Q: The target is a halobacterial output domain-containing protein from Natrialbaceae, possibly just one domain of it: MSKTARERLTPIDGAEDRPVYVDDREETYHTWYDTAAYEPVSTALVVAVASIRGVDVEDLERVSRYVDPDALNALVRHWDERDEREGRGRRTISFPFGGCAVTVYADGEIVIDPT

The starting minibinder is: GKEEIKAEIRRERRIFRNRLDELSSQIQDLMDEIEEAKEEGDEEELKEKKALARSLVKEAIQVVKARKKVLKELKEKLKAQ

The two are predicted to dock like this:
Amino acid sequence: MSKTARERLTPIDGAEDRPVYVDDREETYHTWYDTAAYEPVSTALVVAVASIRGVDVEDLERVSRYVDPDALNALVRHWDERDEREGRGRRTISFPFGGCAVTVYADGEIVIDPT
Amino acid sequence: GKEEIKAEIRRERRIFRNRLDELSSQIQDLMDEIEEAKEEGDEEELKEKKALARSLVKEAIQVVKARKKVLKELKEKLKAQ
């Protein structure tokens, strides 16, 4: 996570329930799931993508078309429970969803690239 | 004392985790069922499932907010010990 990249992030409109930020230079969207609160990443993901697309969650295609959402939640929680000391944010999983390329990082960041 | 507050924090984390997991599973199941209802052309089921999914997403957002508030208060109480 680069301080330069983080400094470019600005909040998008209409994402009051879950802050979503845009990096205008890279044209990517960024949000964070709360690992300390055990927030399910699959819920954070669908809310963020819905905000980026300007639709409601119920209007999105199913996540399970691309990744098992229960497995995704379990994987991310395993990262949080096991490897805080080595938590360099290098562990990731990537998959397409909502017309975007989604990357979930172990440190709590979700990067959404509408390619 | 301090240990009692720590035990309460652990209990609250477990309760919120279980509730959020249940909501997450329900939301994801509904997203599957909504797509299936679309494919089958069942307009009434589609409307019902979408309304439920919208409600559960709003609830999940509120549960996350409530959890953050409760845990923050307990952690402040712990520090005051």

How does it sit on the target?

A: All structures and outcomes here come from computation, not from measured binding. Two binder helices form the interface. On the first, Leu20 and Ser24 rest against target Pro40, while Gln28 and Met31 cover a largely nonpolar patch including target Val46, Val57, Val63 and Pro69. On either side, binder Asp21 and Glu35 pair with target arginines. The second helix offers Lys50, Arg54, Lys65 and Lys68 to acidic target residues.

Q: Does p.Lys68Glu make the binder hold the target better?

A: No, predicted binding is far worse. Binder Lys68 forms a salt bridge with target Asp34, and with glutamate there the binder has no reliable pose. Placing one acid beside another plausibly turns attraction into repulsion.

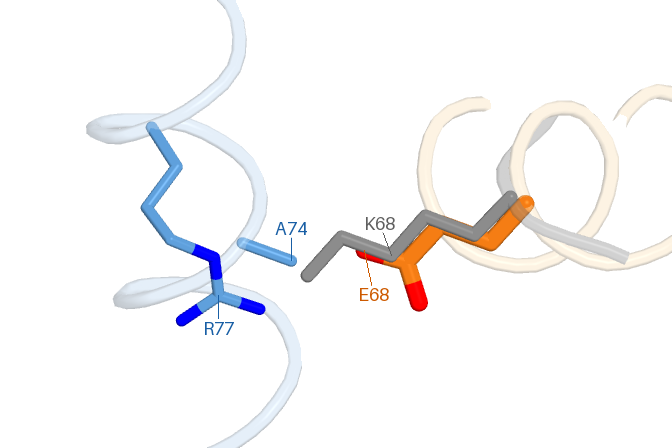
The p.Lys68Glu site with target Ala74 and Arg77, the old binder overlaid on the new pose, showing the old side chain in gray, the new in orange and target residues in blue. These views use one predicted model apiece and draw its polar contacts as dashes; only those that persist from model to model count as bonds in the text.

Q: Is binding diminished in the p.Lys50Arg variant?

A: Yes, it is predicted to fall sharply. Binder Lys50 lies against target Glu58 and pairs with target Asp59. Arginine keeps the charge, yet the variant cannot be placed with confidence. Its broader tip may fit poorly, but the contacts don't explain so large a loss.

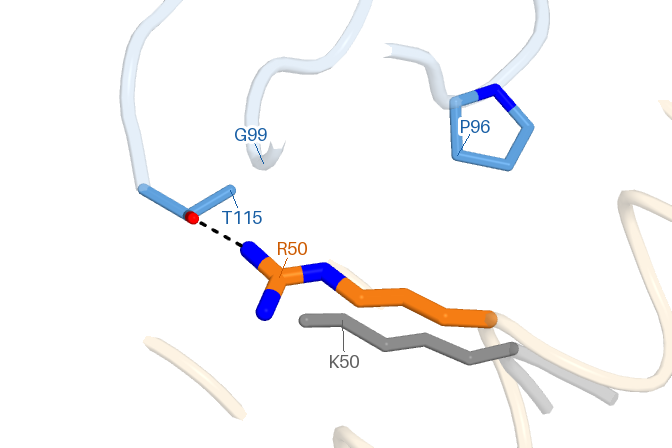
The p.Lys50Arg site, overlaid in the new pose, with target Pro96, Gly99 and Thr115.

Q: Is p.Arg17Trp favourable or unfavourable for binding?

A: Strongly unfavourable, by prediction. Binder Arg17 leans on target Tyr38, close to the like charge of target Arg77. Tryptophan would remove that repulsion, but no dependable pose emerges. Perhaps its rigid ring cannot settle where a flexible chain does.

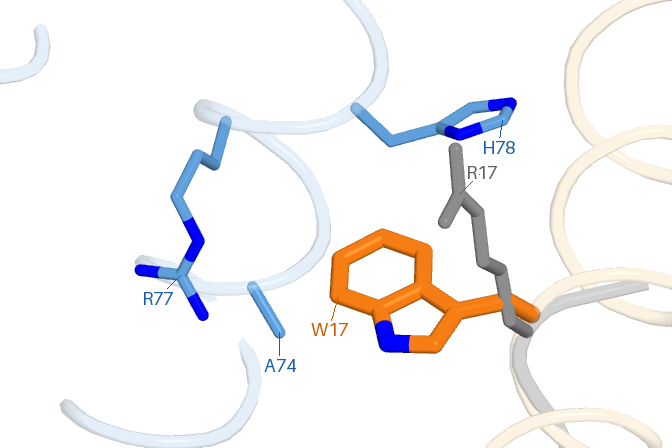
The p.Arg17Trp site, overlaid in the new pose, with target Ala74, Arg77 and His78.

Q: Would you label p.Gln28Arg beneficial, detrimental or neutral?

A: Detrimental, with a large computed loss. Binder Gln28 touches target Val63 and Pro69. Arginine keeps the proline contact and gains salt bridges to target Asp68 and Asp70, while binder Asp32 now pairs with target Arg62. However, the Val63 contact goes, and binder Met31 leaves target Val46 and Val57 for Glu58. The new charge pairs apparently cannot repay the lost nonpolar packing.

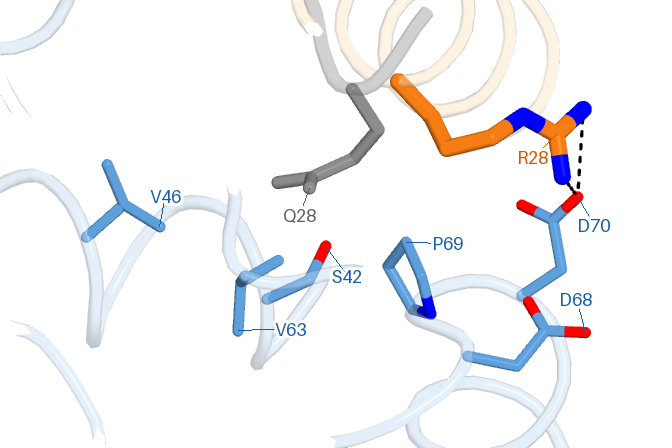
The p.Gln28Arg site with target Val63, Asp68, Pro69 and Asp70.

Q: Do p.Arg17Met, p.Met31Gly and p.Ala60Gly together improve binding?

A: No, modelled binding is much worse, and the pose is uncertain. The edits replace binder Arg17 at target Tyr38, strip away the Met31 side chain that meets target Val46, Val57 and Arg62, and trim Ala60, which only grazes target Thr43. Glycine also tends to destabilise helices, though no single cause can be isolated.

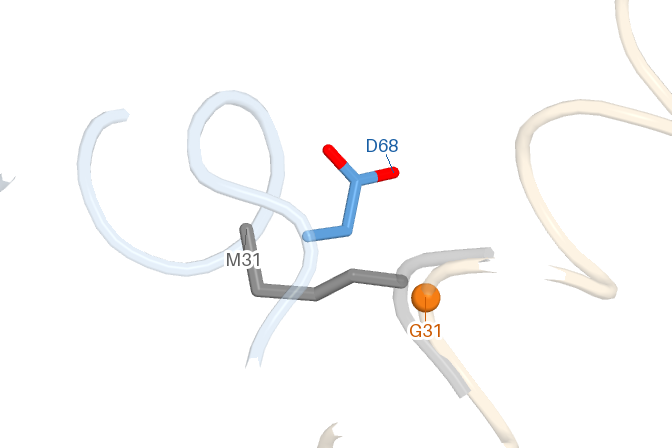
The p.Met31Gly site, overlaid in the new pose, with target Asp68.

Q: Is binding diminished with p.Ser24Asn, p.Leu30Ala and p.Val57Thr?

A: Yes, it is expected to weaken. Binder Ser24 hydrogen-bonds to target Ser42 and Asn73, and asparagine loses the Asn73 bond. Binder position 30 has no lasting contact either way, and binder Thr57 still meets the target's own Val57. Elsewhere, binder Gln28 and Met31 lose their hold on the target valines, which may contribute.

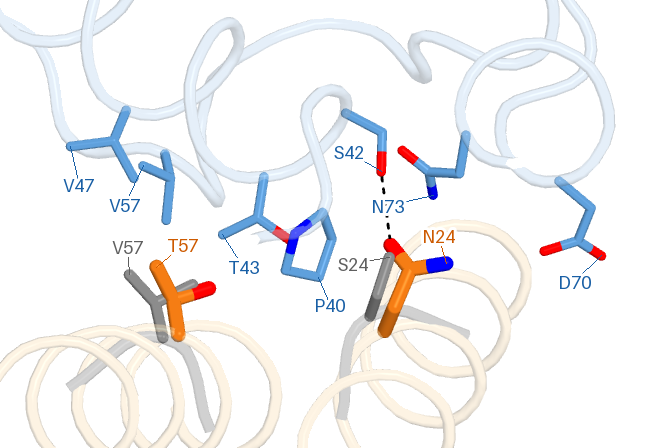
The p.Ser24Asn and p.Val57Thr sites with target Pro40, Ser42, Val57 and Asn73.

Q: Is the combination of p.Arg17Gln, p.Met31Glu and p.Arg54Ala favourable or unfavourable?

A: Very unfavourable in the prediction, with no trustworthy pose. Binder Met31 gives way to a charge where the target offers valines, and alanine cannot reproduce the salt bridge from binder Arg54 to target Glu58. Either could hurt, as could the change beside target Tyr38.

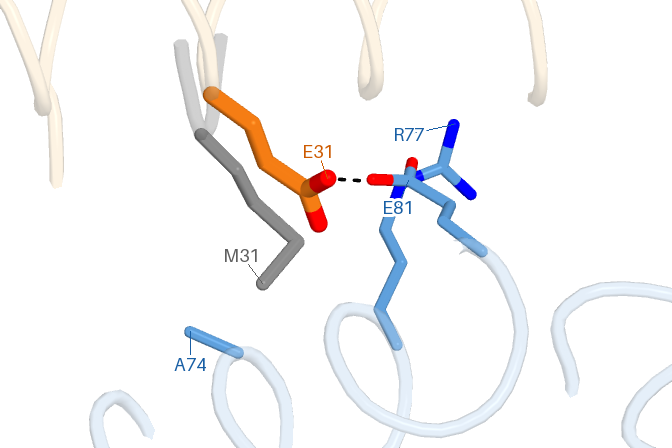
The p.Met31Glu site, overlaid in the new pose, with target Ala74, Arg77 and Glu81.

Q: Which label fits p.Ser24Asp with p.Glu35Leu and p.Arg54Asp: beneficial, detrimental or neutral?

A: Detrimental, by a wide predicted margin. Binder Glu35 pairs with target Arg62 and Arg65, which leucine cannot do, and binder Asp54 would face the like charge of target Glu58. With the pose unresolved, the part played by binder Asp24 is unknown.

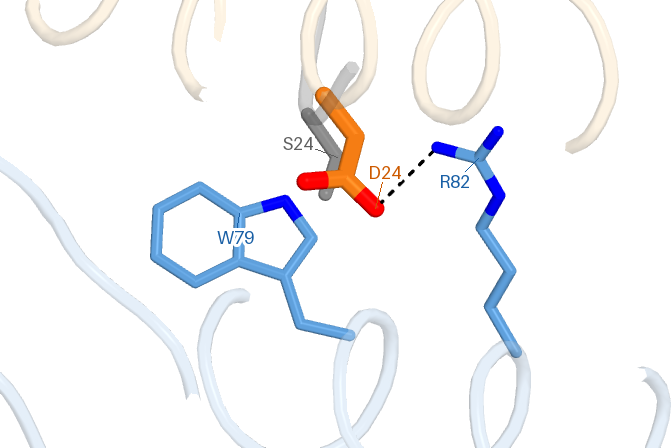
The p.Ser24Asp site, overlaid in the new pose, with target Trp79 and Arg82.

Q: Does p.Ser24Phe alone make binding better?

A: No, computed binding drops steeply. Binder Ser24 tucks against target Pro40 while bonding to target Ser42 and Asn73. A phenyl ring cannot make those hydrogen bonds and is probably too bulky, and the variant finds no convincing placement.

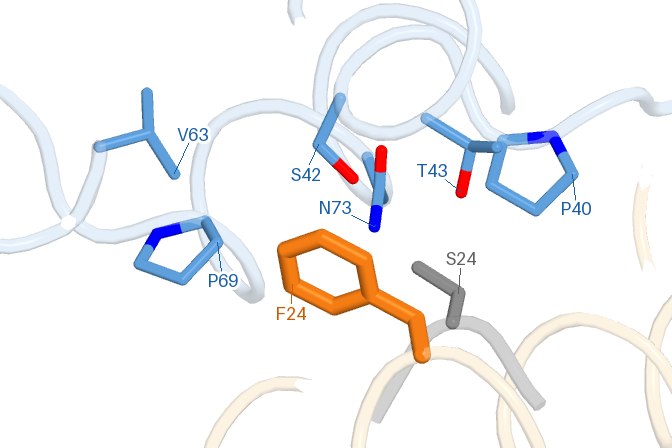
The p.Ser24Phe site with target Pro40, Ser42, Thr43 and Asn73.

Q: Is binding diminished by p.Arg17Lys, p.Ile34Val and p.Arg54Lys?

A: Yes, the prediction is weaker. Binder Lys17 loses contact with target Tyr38 while staying near target Arg77. Binder Val34 hardly reaches target Glu58, which isoleucine rests against, and binder Lys54 touches that glutamate without arginine's salt bridge. The edits are conservative, but shorter reach at several sites may add up.

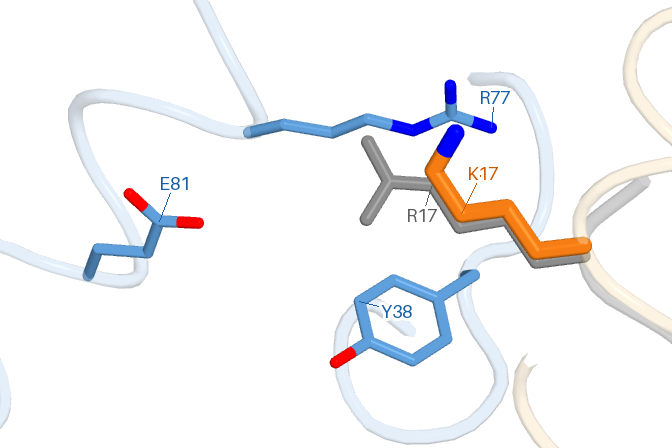
The p.Arg17Lys site with target Tyr38, Arg77 and Glu81.

Q: Are p.Glu35Gly, p.Arg54Leu and p.Lys68Ala together favourable or unfavourable?

A: Heavily unfavourable, as modelled. The salt bridges from these positions to target Arg62, Arg65, Glu58 and Asp34 disappear. The binder sits differently, with its Leu54 against target Tyr66 and its Gly35 and Ala68 making no stable contact. This suggests that the charge pairs help set its orientation.

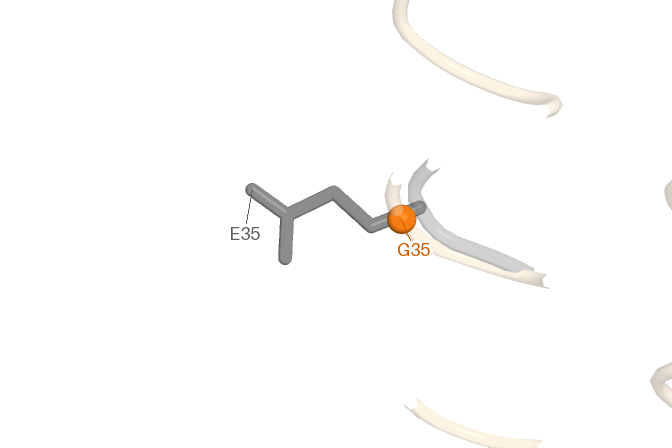
The p.Glu35Gly site, overlaid in the new pose, with no target residue near enough to draw.

Q: Are p.Asp32Ser, p.Glu35Asp and p.Glu36Asp beneficial, detrimental or neutral as a set?

A: Detrimental, and the predicted loss is large. Binder Asp32 lies against target Arg62 and hydrogen-bonds to target Ser64, whereas serine only brushes them. Binder Asp35 holds target Arg62 but loses target Arg65, and binder Lys65 parts from target Asp17. A new salt bridge from binder Asp36 to target Arg62 apparently fails to compensate.

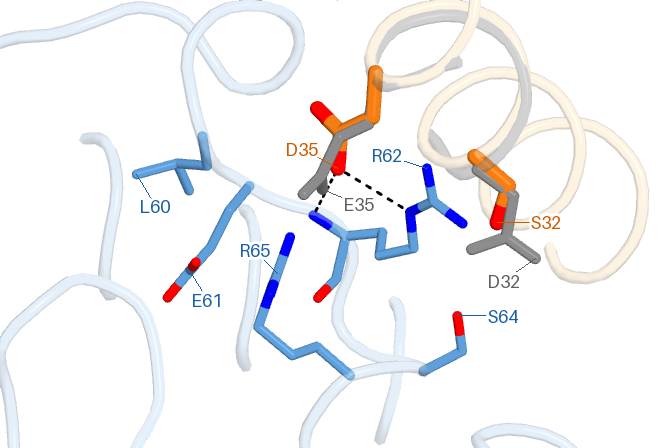
The p.Glu35Asp and p.Asp32Ser sites with target Arg62, Ser64 and Arg65.

Q: Do p.Arg13Ala, p.Asp21Glu and p.Glu35Asp strengthen binding?

A: No, predicted binding stays about the same. Binder Ala13 gives up arginine's contact with target Tyr38, binder Glu21 preserves the salt bridge to target Arg77, and binder Asp35 again keeps target Arg62 without Arg65. Since p.Glu35Asp is tolerated here, the previous loss more likely involves binder position 32 or 36.

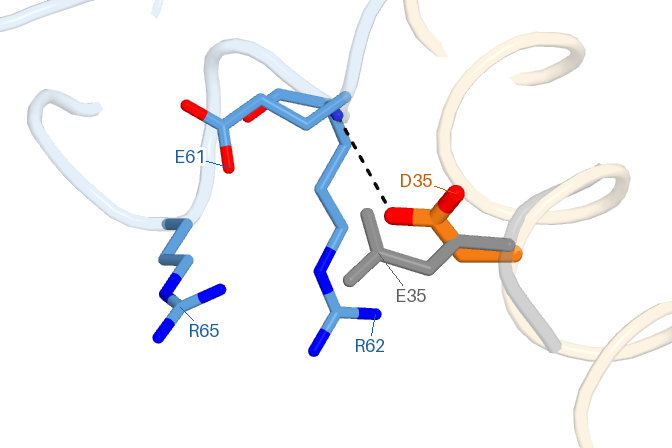
The p.Glu35Asp site with target Glu61, Arg62 and Arg65.

Q: Is binding diminished in the p.Gln28Asn variant?

A: No, it is computed to be about the same. Binder Asn28 stays on target Pro69 and trades contact with target Val63 for a hydrogen bond to target Ser42, while binder Lys65 loses its salt bridge to target Asp17. Gain and losses seem to balance, and the starting design remains the running best.

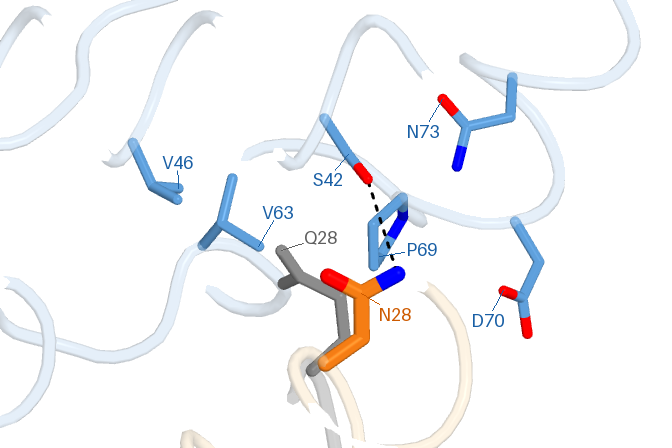
The p.Gln28Asn site with target Ser42, Val63 and Pro69.

Q: Is p.Val64Phe favourable or unfavourable?

A: Favourable in the prediction, and this variant becomes the running best. Binder Val64 touches target Glu39, and phenylalanine extends that contact to target Asp34 and Ala37. The ring probably covers surface that valine is too short to reach.

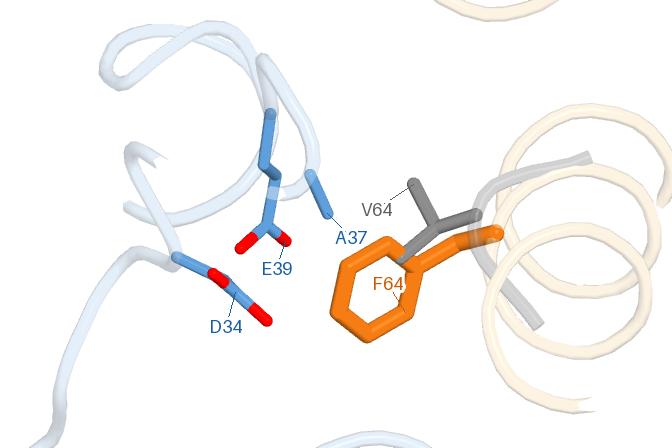
The p.Val64Phe site with target Asp34, Ala37 and Glu39.

Q: With that edit kept, is adding p.Arg17Lys, p.Ser24Asp and p.Gln28Met beneficial, detrimental or neutral?

A: Beneficial for predicted binding, making this the running best. Binder Met28 keeps target Val63 and Pro69 and adds Ser42 and Val46, while binder Met31 gains target Leu60 and Val63. Binder Asp24 retains the hydrogen bonds that serine makes in the Phe64 design, to target Ser42, Thr43 and Asn73, and also bonds to the Thr43 backbone. Binder Lys17 stays on target Tyr38. Fuller packing and hydrogen bonding may outweigh the like charges nearby, target Asp70 beside binder Asp24 and target Arg77 beside binder Lys17. No edit can be credited alone, and both p.Arg17Lys and p.Ser24Asp also occur in losing combinations.

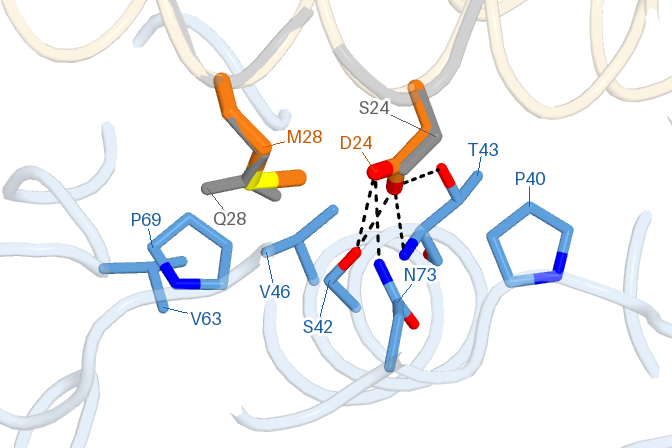
The p.Ser24Asp and p.Gln28Met sites with target Ser42, Thr43, Val46, Val63, Pro69 and Asn73.

Q: Which design is best overall?

A: The best predicted binder carries p.Arg17Lys, p.Ser24Asp, p.Gln28Met and p.Val64Phe, and its interface is modelled with confidence: GKEEIKAEIRRERRIFKNRLDELDSQIMDLMDEIEEAKEEGDEEELKEKKALARSLVKEAIQVFKARKKVLKELKEKLKAQ

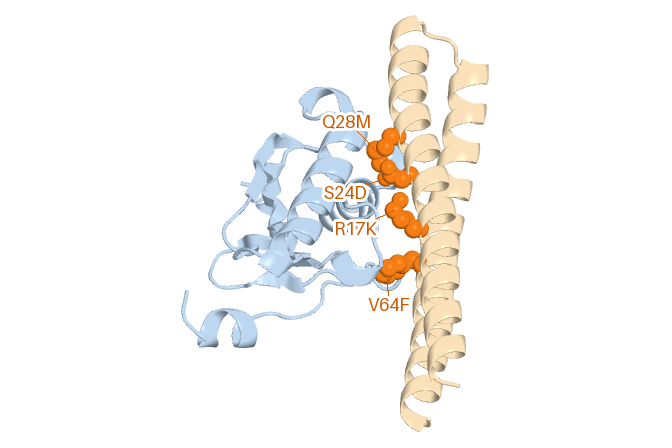
The whole final complex, with the target pale blue, the binder pale orange and side chains that differ from the start as orange spheres.

Q: What does this target want from a binder?

A: The predictions favour flexible nonpolar side chains over the target's valine-rich patch, with methionine at binder positions 28 and 31 in the best design, although glutamine or asparagine also serves at 28. They favour a small hydrogen-bonding residue at binder position 24, serine or, in suitable company, aspartate. Phenylalanine at binder position 64 is the only gain traced to a single edit.

Around these, they favour matched charges: binder acids at 21, 32 and 35 facing target arginines, and binder Lys50 and Arg54 facing target Asp59 and Glu58. They disfavour bulky rings at binder positions 17 and 24, arginine at 28 or 50, and glutamate at 68, even though Lys68 has no steady contact in the final design. Combinations that remove binder Met31 or several salt bridges also fare badly, and new salt bridges appear to be a poor trade for contact with the target's valines.